Substitutions in a minibinder against a trypanosomatid acylphosphatase

Target, acylphosphatase from Trypanosomatidae: MSVVSPENTTLKLRHIFVTGKVQGVFFRKYTQKTAREYGVTGWVRNTTDGRVEMVAEGTIEQIGFLERWCHSGSPRSSVTAVVADDIPQEEDRHVRRFTSFEIVS

Starting minibinder, 73 residues: DDDDDDGEPTEEDLELFRERAAEMNRALIREVREALRRGGLSPAQRRKYERELAFYERMLANLEAEIAAARAQ

Backbone model:
């Protein structure tokens, strides 16, 4: 019987705020598109103070790409800051908390 | 304040997005290849970079296919 070792797929949760000209420029739609294409689950929203806020779940590689993308942002955006923090988890996780990547209120 | 309610990005903006994403993958691939070439990595660090490289290469290939499909329309 062939045995293929599973990849190490430890999941992270990142909490990210994006500042700049980031509302009214389809930032959330492009975030969702990028996240879905790169296997990141979670959510994104516009904040009342003019930022974009998201929670990203995925492997280090998946989240890293999305976070790097946030520095460029959507075509019409102008990003001035990306602030990201790990959301604490007690143990390594291999099962997703989120089933997709959604734009929320 | 929901600019996504009734609108869609233009095809011009989608093309720009795809091209920027492709360039970002290429830049990351170059960075990881350089790190692997320099040496001095622990076995764990080398495996991490190899996983990153495989991921970025796969994503770039998918993105290039998407660009090609969009241009065929």

The site on the target spanned a helix carrying R28, K29, Y30, K33, E37 and Y38, another carrying E61, Q62, F65, R68 and W69, and the loops around F26 and P75. The binder's acidic N-terminal loop lay against target R28 and K29, its first helix ran from target Y30 and P75 across to F65, and its second helix covered target Y38 and E61. All structures and changes in binding described here were computational predictions, with no measurement to confirm them. Each trial was made on the working design, meaning the best one up to that point.

Trial 1 was F55Y, and the modelled interface deteriorated. Binder F55, in the second helix, had packed against target Y38, E61 and Q62. Tyrosine keeps the ring but adds a hydroxyl, which may have been awkward to accommodate there. The variant could not be placed reliably on the target, so its contacts were unknown.

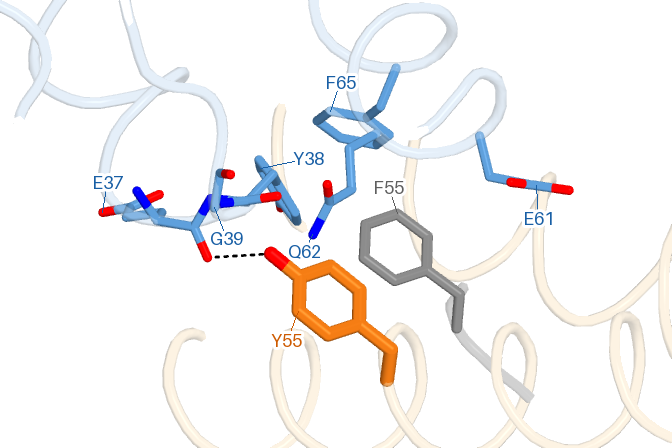
F55Y near target Y38, E61 and Q62, with the old side chain in gray, the new one in orange and target residues in blue. Throughout, dashed lines are the polar contacts of just the one model drawn; only those that persist from model to model count as bonds in the text.

With M59L in trial 2, the modelled interface also deteriorated. Binder M59, one turn further along that helix, had rested on target Y38. No dependable pose emerged for the variant. Leucine is hydrophobic too, but shorter and branched, so the reach or flexibility of methionine may have mattered.

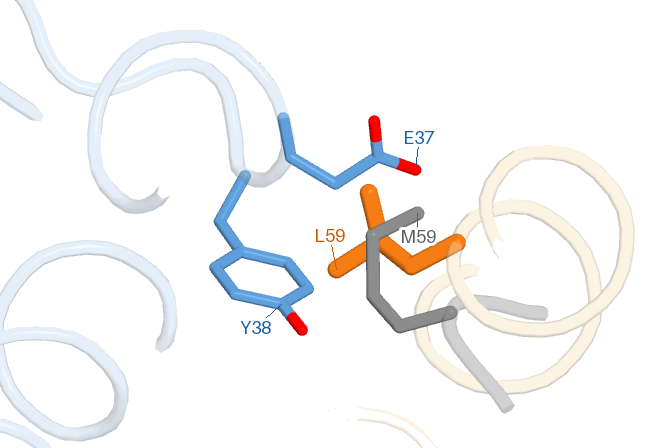
M59L beside target E37 and Y38.

Trial 3 combined F17L+R20S, and the modelled interface deteriorated sharply. In the binder's first helix, F17 had packed against target Y30, K33 and W69, while R20 only grazed target S74 and P75. The variant's placement was uncertain. Losing a broad ring from among aromatic neighbours seemed a likely cost, but the effects of the two substitutions could not be separated.

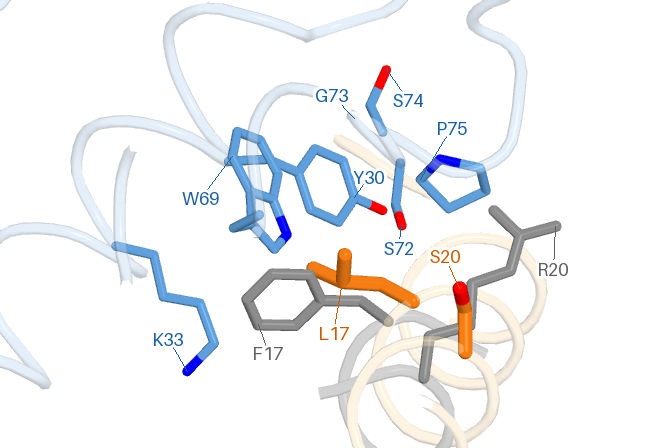
F17L+R20S with target Y30, K33, W69, S74 and P75.

In trial 4, F55K made the modelled interface deteriorate. A lysine might in principle have paired with target E61, but no trustworthy pose supported that. The substitution removed the ring that had lain against target Y38, E61 and Q62, and a flexible charged chain was probably a poor replacement for that flat surface.

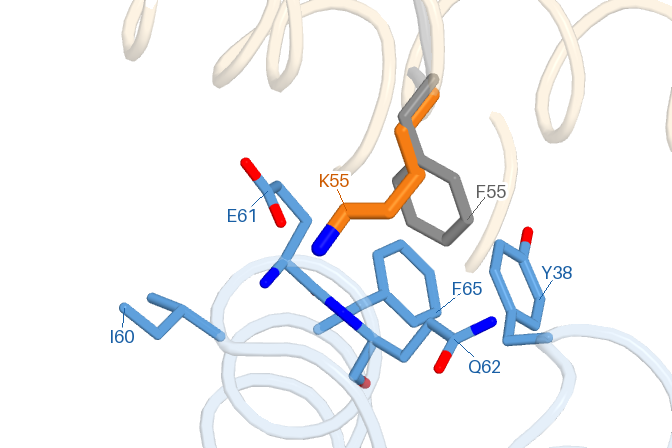
F55K laid onto the earlier design's pose, near target Y38, E61 and Q62.

D13Q+E66Q, in trial 5, brought a large deterioration in the modelled interface. Binder D13, in the first helix, had touched target P75 and formed a salt bridge with target R76. Binder E66, in the second, sat near the like charge of target E37. Neutral glutamines would remove both the attraction and the repulsion, but with the two changed together and no reliable pose, neither could be singled out.

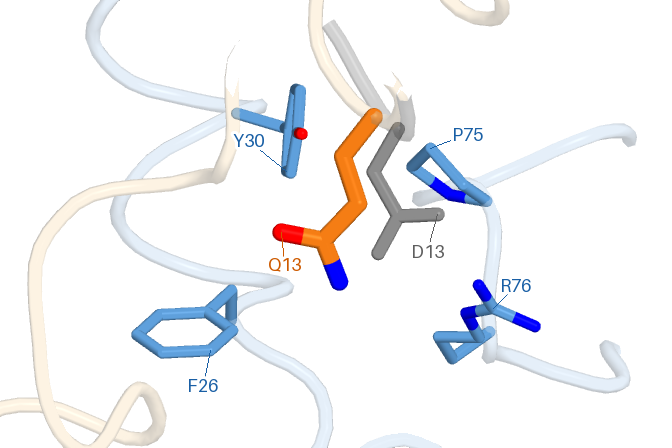
D13Q superimposed on the earlier pose, with target Y30, P75 and R76.

Trial 6 tested L16F, and the modelled interface deteriorated. Binder L16, in the first helix, had leaned on target P75. Aromatic rings often stack well on proline, but this one may have been too bulky for the space beside the loop. The complex was too uncertain to confirm that.

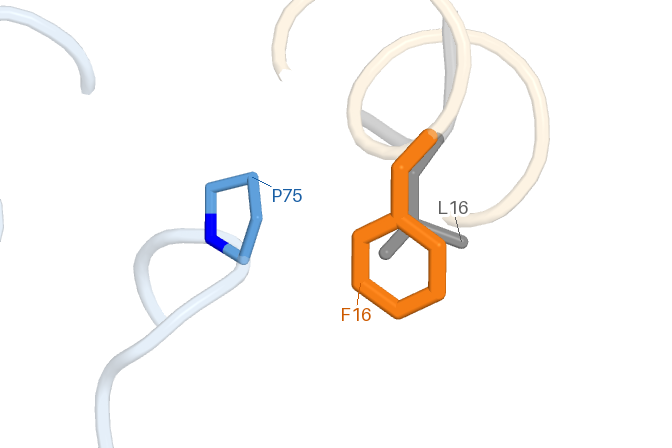
L16F next to target P75.

In trial 7, L16Q+L63I left the modelled interface about the same. Binder Q16 still packed against target P75, and I63 in the second helix only brushed target Y38, as the leucine had. Position 16 apparently tolerated a polar tip on a fairly slim side chain. Neither substitution was kept.

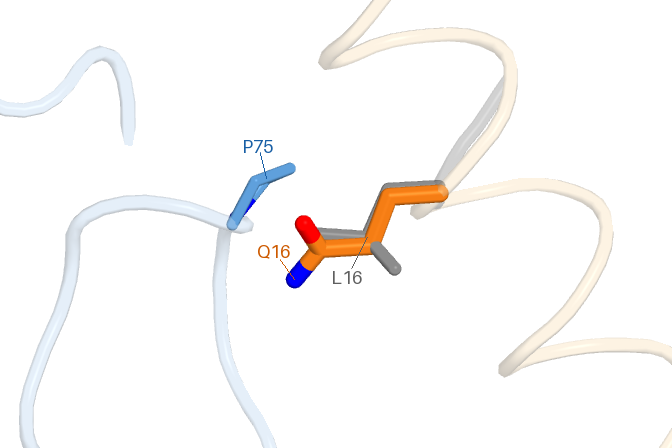
L16Q next to target P75.

Trial 8, L14Y, made no appreciable difference to the modelled interface and was not carried forward. In the binder's first helix, tyrosine lay against target Y30 just as leucine had, so the larger ring found no new partner. Elsewhere, binder P9 gained contact with target K29, while binder D2 lost its salt bridge to target R28.

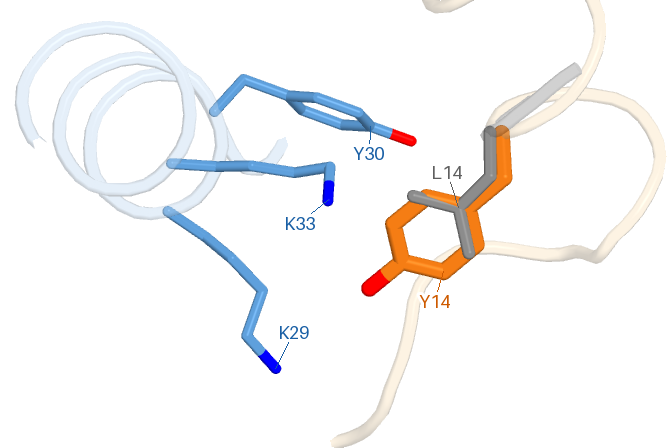
L14Y with target K29, Y30 and K33.

Trial 9 paired R51I+F55Y, and the modelled interface deteriorated. In the binder's second helix, position 51 swapped a glancing contact with target E61 for one with target N8. Binder Y55 packed against target Y38 and hydrogen bonded to its backbone, but no longer lay against target E61 and Q62. Since F55Y had also been unfavorable alone, a plausible reading was that the hydrogen bond did not repay the lost packing.

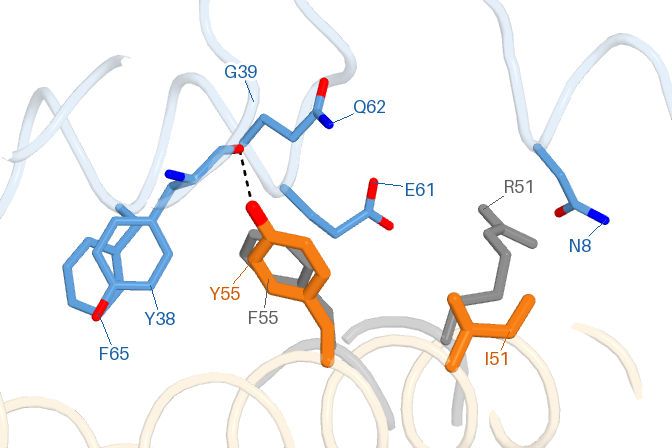
R51I+F55Y with target N8, Y38, E61 and Q62.

With D4H+F55V in trial 10, the modelled interface deteriorated severely. Binder D4, in the N-terminal loop, had formed a salt bridge with target R28, packed against target F26 and K29, and hydrogen bonded with K29. Histidine removed the negative charge, while valine at binder position 55 offered much less surface than phenylalanine. Either could have hurt, and the variant had no credible pose to inspect.

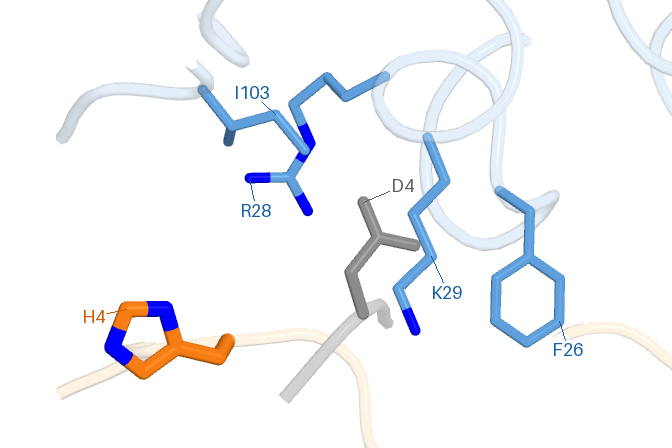
D4H laid onto the earlier pose, beside target F26, R28 and K29.

Trial 11 was D3A, and the modelled interface held steady. Binder D3 had hydrogen bonded to the backbone of target G24 and V25 and paired with target R28, whereas alanine made no persistent contact. The lost contacts would have suggested a penalty, so perhaps the neighbouring aspartates were enough to satisfy R28. The working design kept D3.

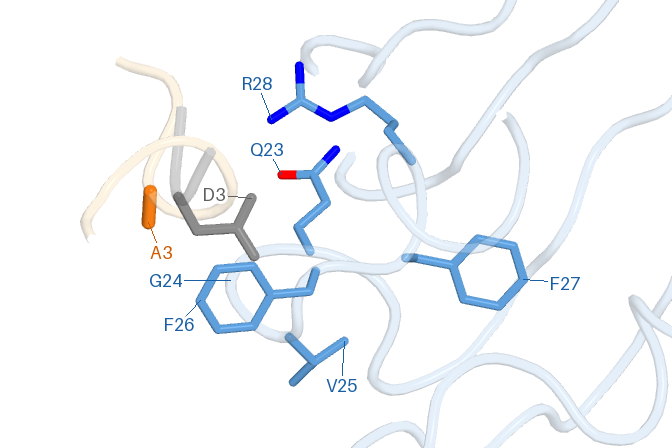
D3A near target G24, V25 and R28.

D1Q, in trial 12, left the modelled interface essentially unchanged. The binder's first residue had only skimmed target Q23, R28 and N46, and glutamine found no lasting partner, as might be expected at a loose chain end. The starting sequence remained the working design.

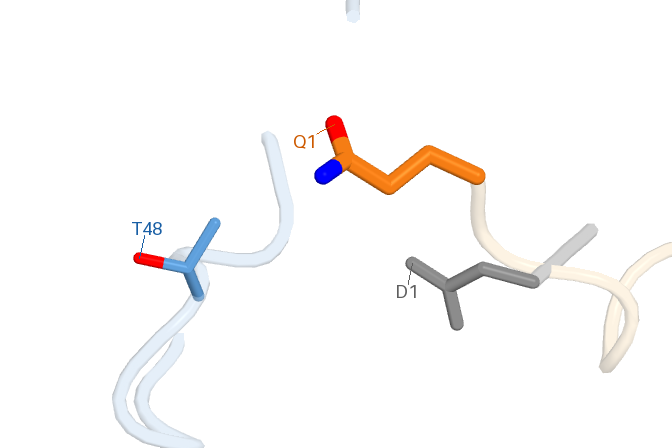
D1Q with target T48, the old binder laid onto the new pose.

Trial 13 was P9L, and the modelled interface improved greatly. Binder P9, in the loop leading into the first helix, had packed against target F26 and Y30. Leucine kept both and also reached target K29. Further along, binder L14 gained packing with target K33, binder F17 with target T34, and binder N25 with target Y38, while binder D13 lost its contacts with target P75 and R76, including the salt bridge. Leucine probably fitted the aromatic rings and the lysine's hydrocarbon stem better, and releasing proline's backbone constraint may have let the helix settle differently. P9L entered the working design.

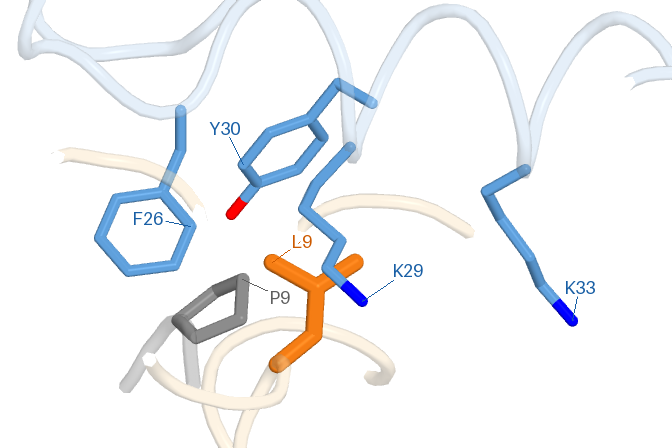
P9L among target F26, K29, Y30 and K33.

On that background, D13T in trial 14 caused a steep deterioration in the modelled interface. Binder D13 now made only a marginal contact with target Y30, and the variant could not be positioned with confidence, so the contacts did not explain the result. One possibility was an effect on the binder itself, since aspartate often stabilizes the first turn of a helix.

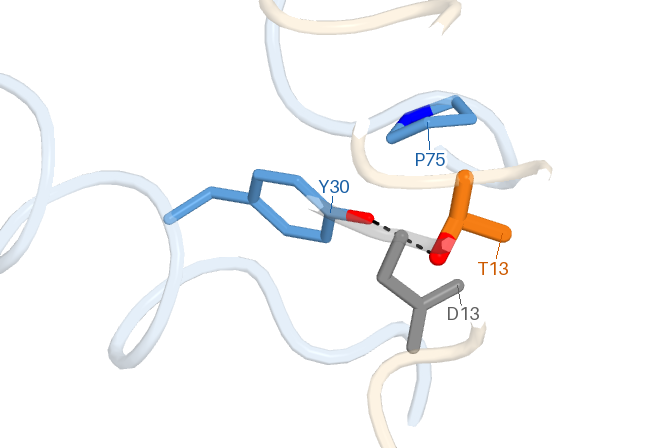
D13T with target Y30 and P75.

In trial 15, M24Q+F55M, the modelled interface deteriorated heavily. Binder M24, in the first helix, had lain against target F65, R68 and W69, and binder F55 still sat on target Y38, E61 and Q62. The pair put a polar amide at a largely hydrophobic patch and took a ring away from the second helix. Both were plausible costs, but no reliable pose was available to help distinguish them.

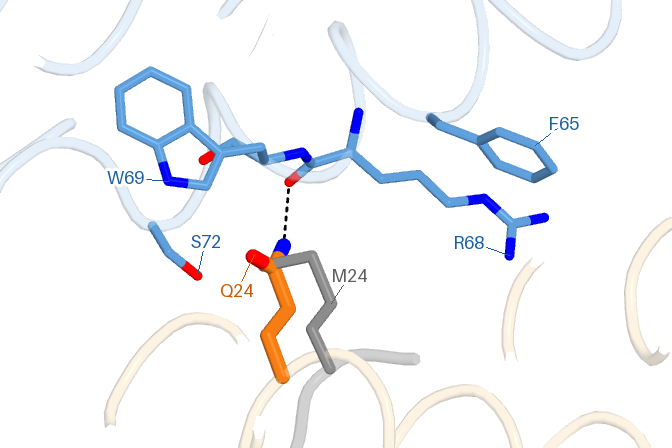
M24Q facing target F65, R68 and W69.

Trial 16 introduced R51A+Y56I, with a large deterioration in the modelled interface. In the working design, binder R51 packed against target N8 and formed a salt bridge with target E61, while binder Y56 rested on target F65. Alanine cannot make that bridge, and isoleucine lacks tyrosine's reach and flat face. The new arrangement was unresolved, as was each substitution's share of the loss.

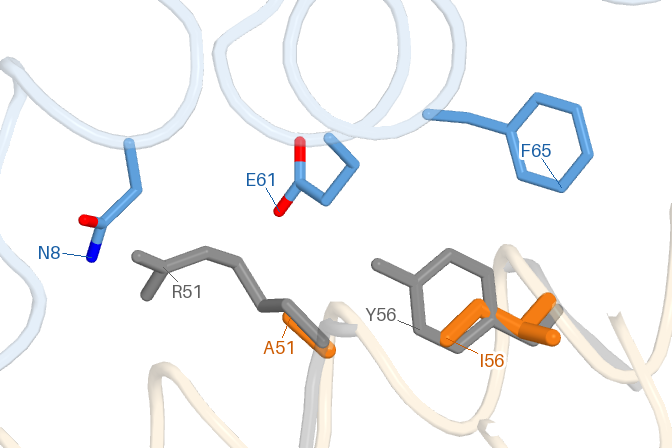
R51A+Y56I overlaid on the earlier pose, with target N8, E61 and F65.

Trial 17 combined L16I+M24I, and the modelled interface improved. Both positions kept their partners, binder I16 on target P75 and binder I24 on target F65, R68 and W69. Elsewhere, binder Y56 gained packing with target E61 and a hydrogen bond to its backbone. Binder D4 lost a hydrogen bond to the backbone of target F26, and binder L63 lost its packing with target E37. The compact, less flexible isoleucines may have seated the helices a little better, though neither was tested alone. Both joined P9L in the working design.

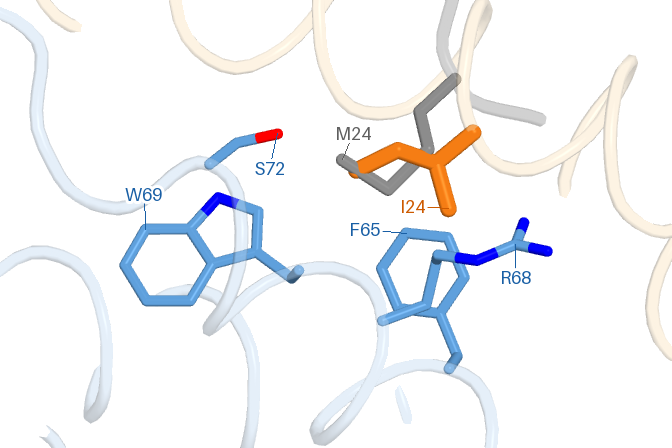
M24I facing target F65, R68 and W69.

After F17Y+I24L in trial 18, the modelled interface was much as before. Binder F17 had been packing against target K33, T34 and E37. Tyrosine instead packed against target Y30, K33 and W69 and hydrogen bonded to T34 and E37, while binder L24 kept the isoleucine's partners. The backbones of binder D5 and G7 gained hydrogen bonds to target K29, and binder D13 exchanged a hydrogen bond with target Y30 for contact with target P75. Binder D2 lost its salt bridge to target R28, and binder L9 its contact with target K33. The gains and losses may have cancelled, and the pair was not adopted.

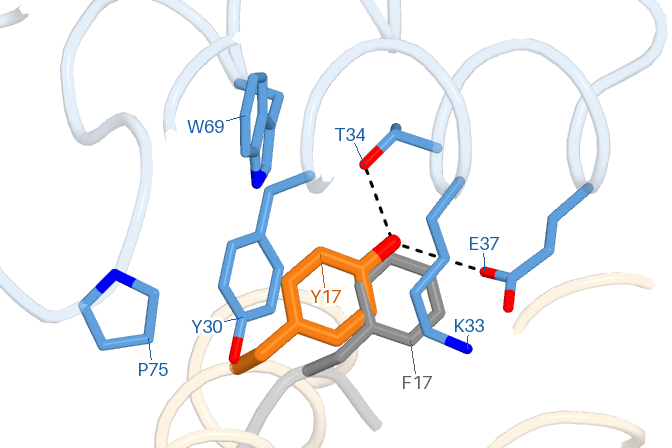
F17Y among target Y30, K33, T34, E37 and W69.

Trial 19, L14V, had little effect on the modelled interface. The smaller valine still reached target K33, as binder L14 had, which suggested that leucine's extra length was dispensable. Binder G7 gained a backbone hydrogen bond to target K29, and binder D2 lost its salt bridge to target R28. The working design retained L14.

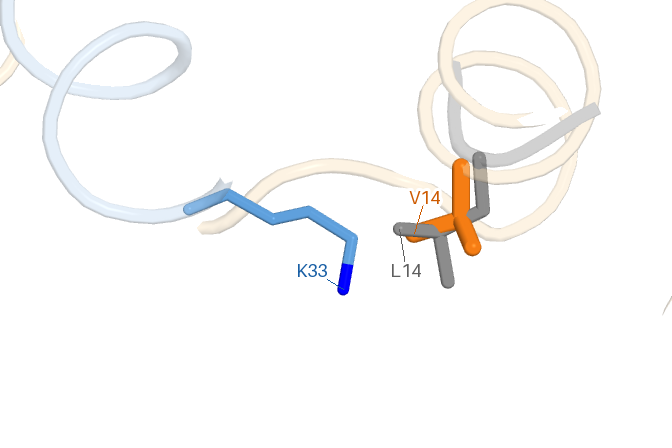
L14V beside target K33.

The best design overall was the one from trial 17, carrying P9L+L16I+M24I. Its modelled interface was greatly improved over the start, and its pose was predicted with confidence.

Final minibinder: DDDDDDGELTEEDLEIFRERAAEINRALIREVREALRRGGLSPAQRRKYERELAFYERMLANLEAEIAAARAQ

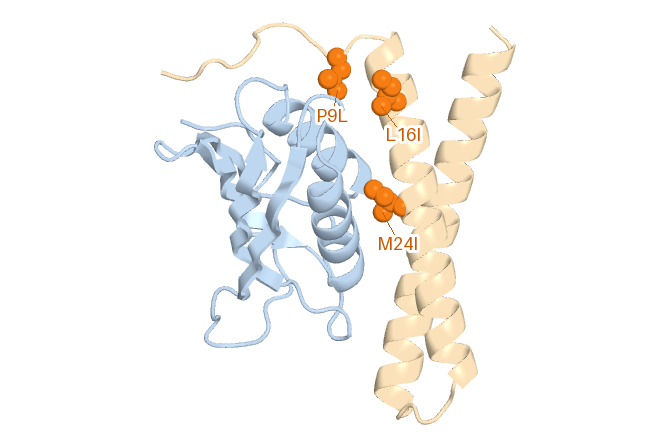
The whole final complex, with the target in pale blue, the binder in pale orange and the side chains changed by P9L+L16I+M24I as orange spheres.

Taken together, the predictions favored well-fitted hydrophobic side chains along the target's exposed aromatic residues. The clearest case was leucine rather than proline at binder position 9, against target F26, K29 and Y30. In the first helix they favored an aromatic ring at 17 near target K33, a medium-sized residue such as isoleucine at 16 on target P75, and an aliphatic residue such as isoleucine or leucine at 24 on target F65, R68 and W69. In the second helix they favored phenylalanine at 55 and methionine at 59 around target Y38. Binder R51 and Y56, near target E61, looked worth keeping, though they were tested only as a pair. Binder N25 and L28 also contacted target F65 but were never varied.

Among the polar positions, the predictions favored keeping binder D13 despite its modest contacts. The acidic loop stayed paired with target R28 and K29, with D1 and D3 individually replaceable and D4 never changed alone, and binder position 14 accepted both a larger and a smaller side chain. The substitutions to avoid, by these models, were tyrosine or lysine at 55, leucine at 59, phenylalanine at 16 and threonine at 13. Removing the ring at 17 or making 24 polar was also suspect, on the weaker evidence of paired substitutions. Variants that gained a hydrogen bond by turning an interface phenylalanine into tyrosine showed no predicted advantage over those that kept the plain ring.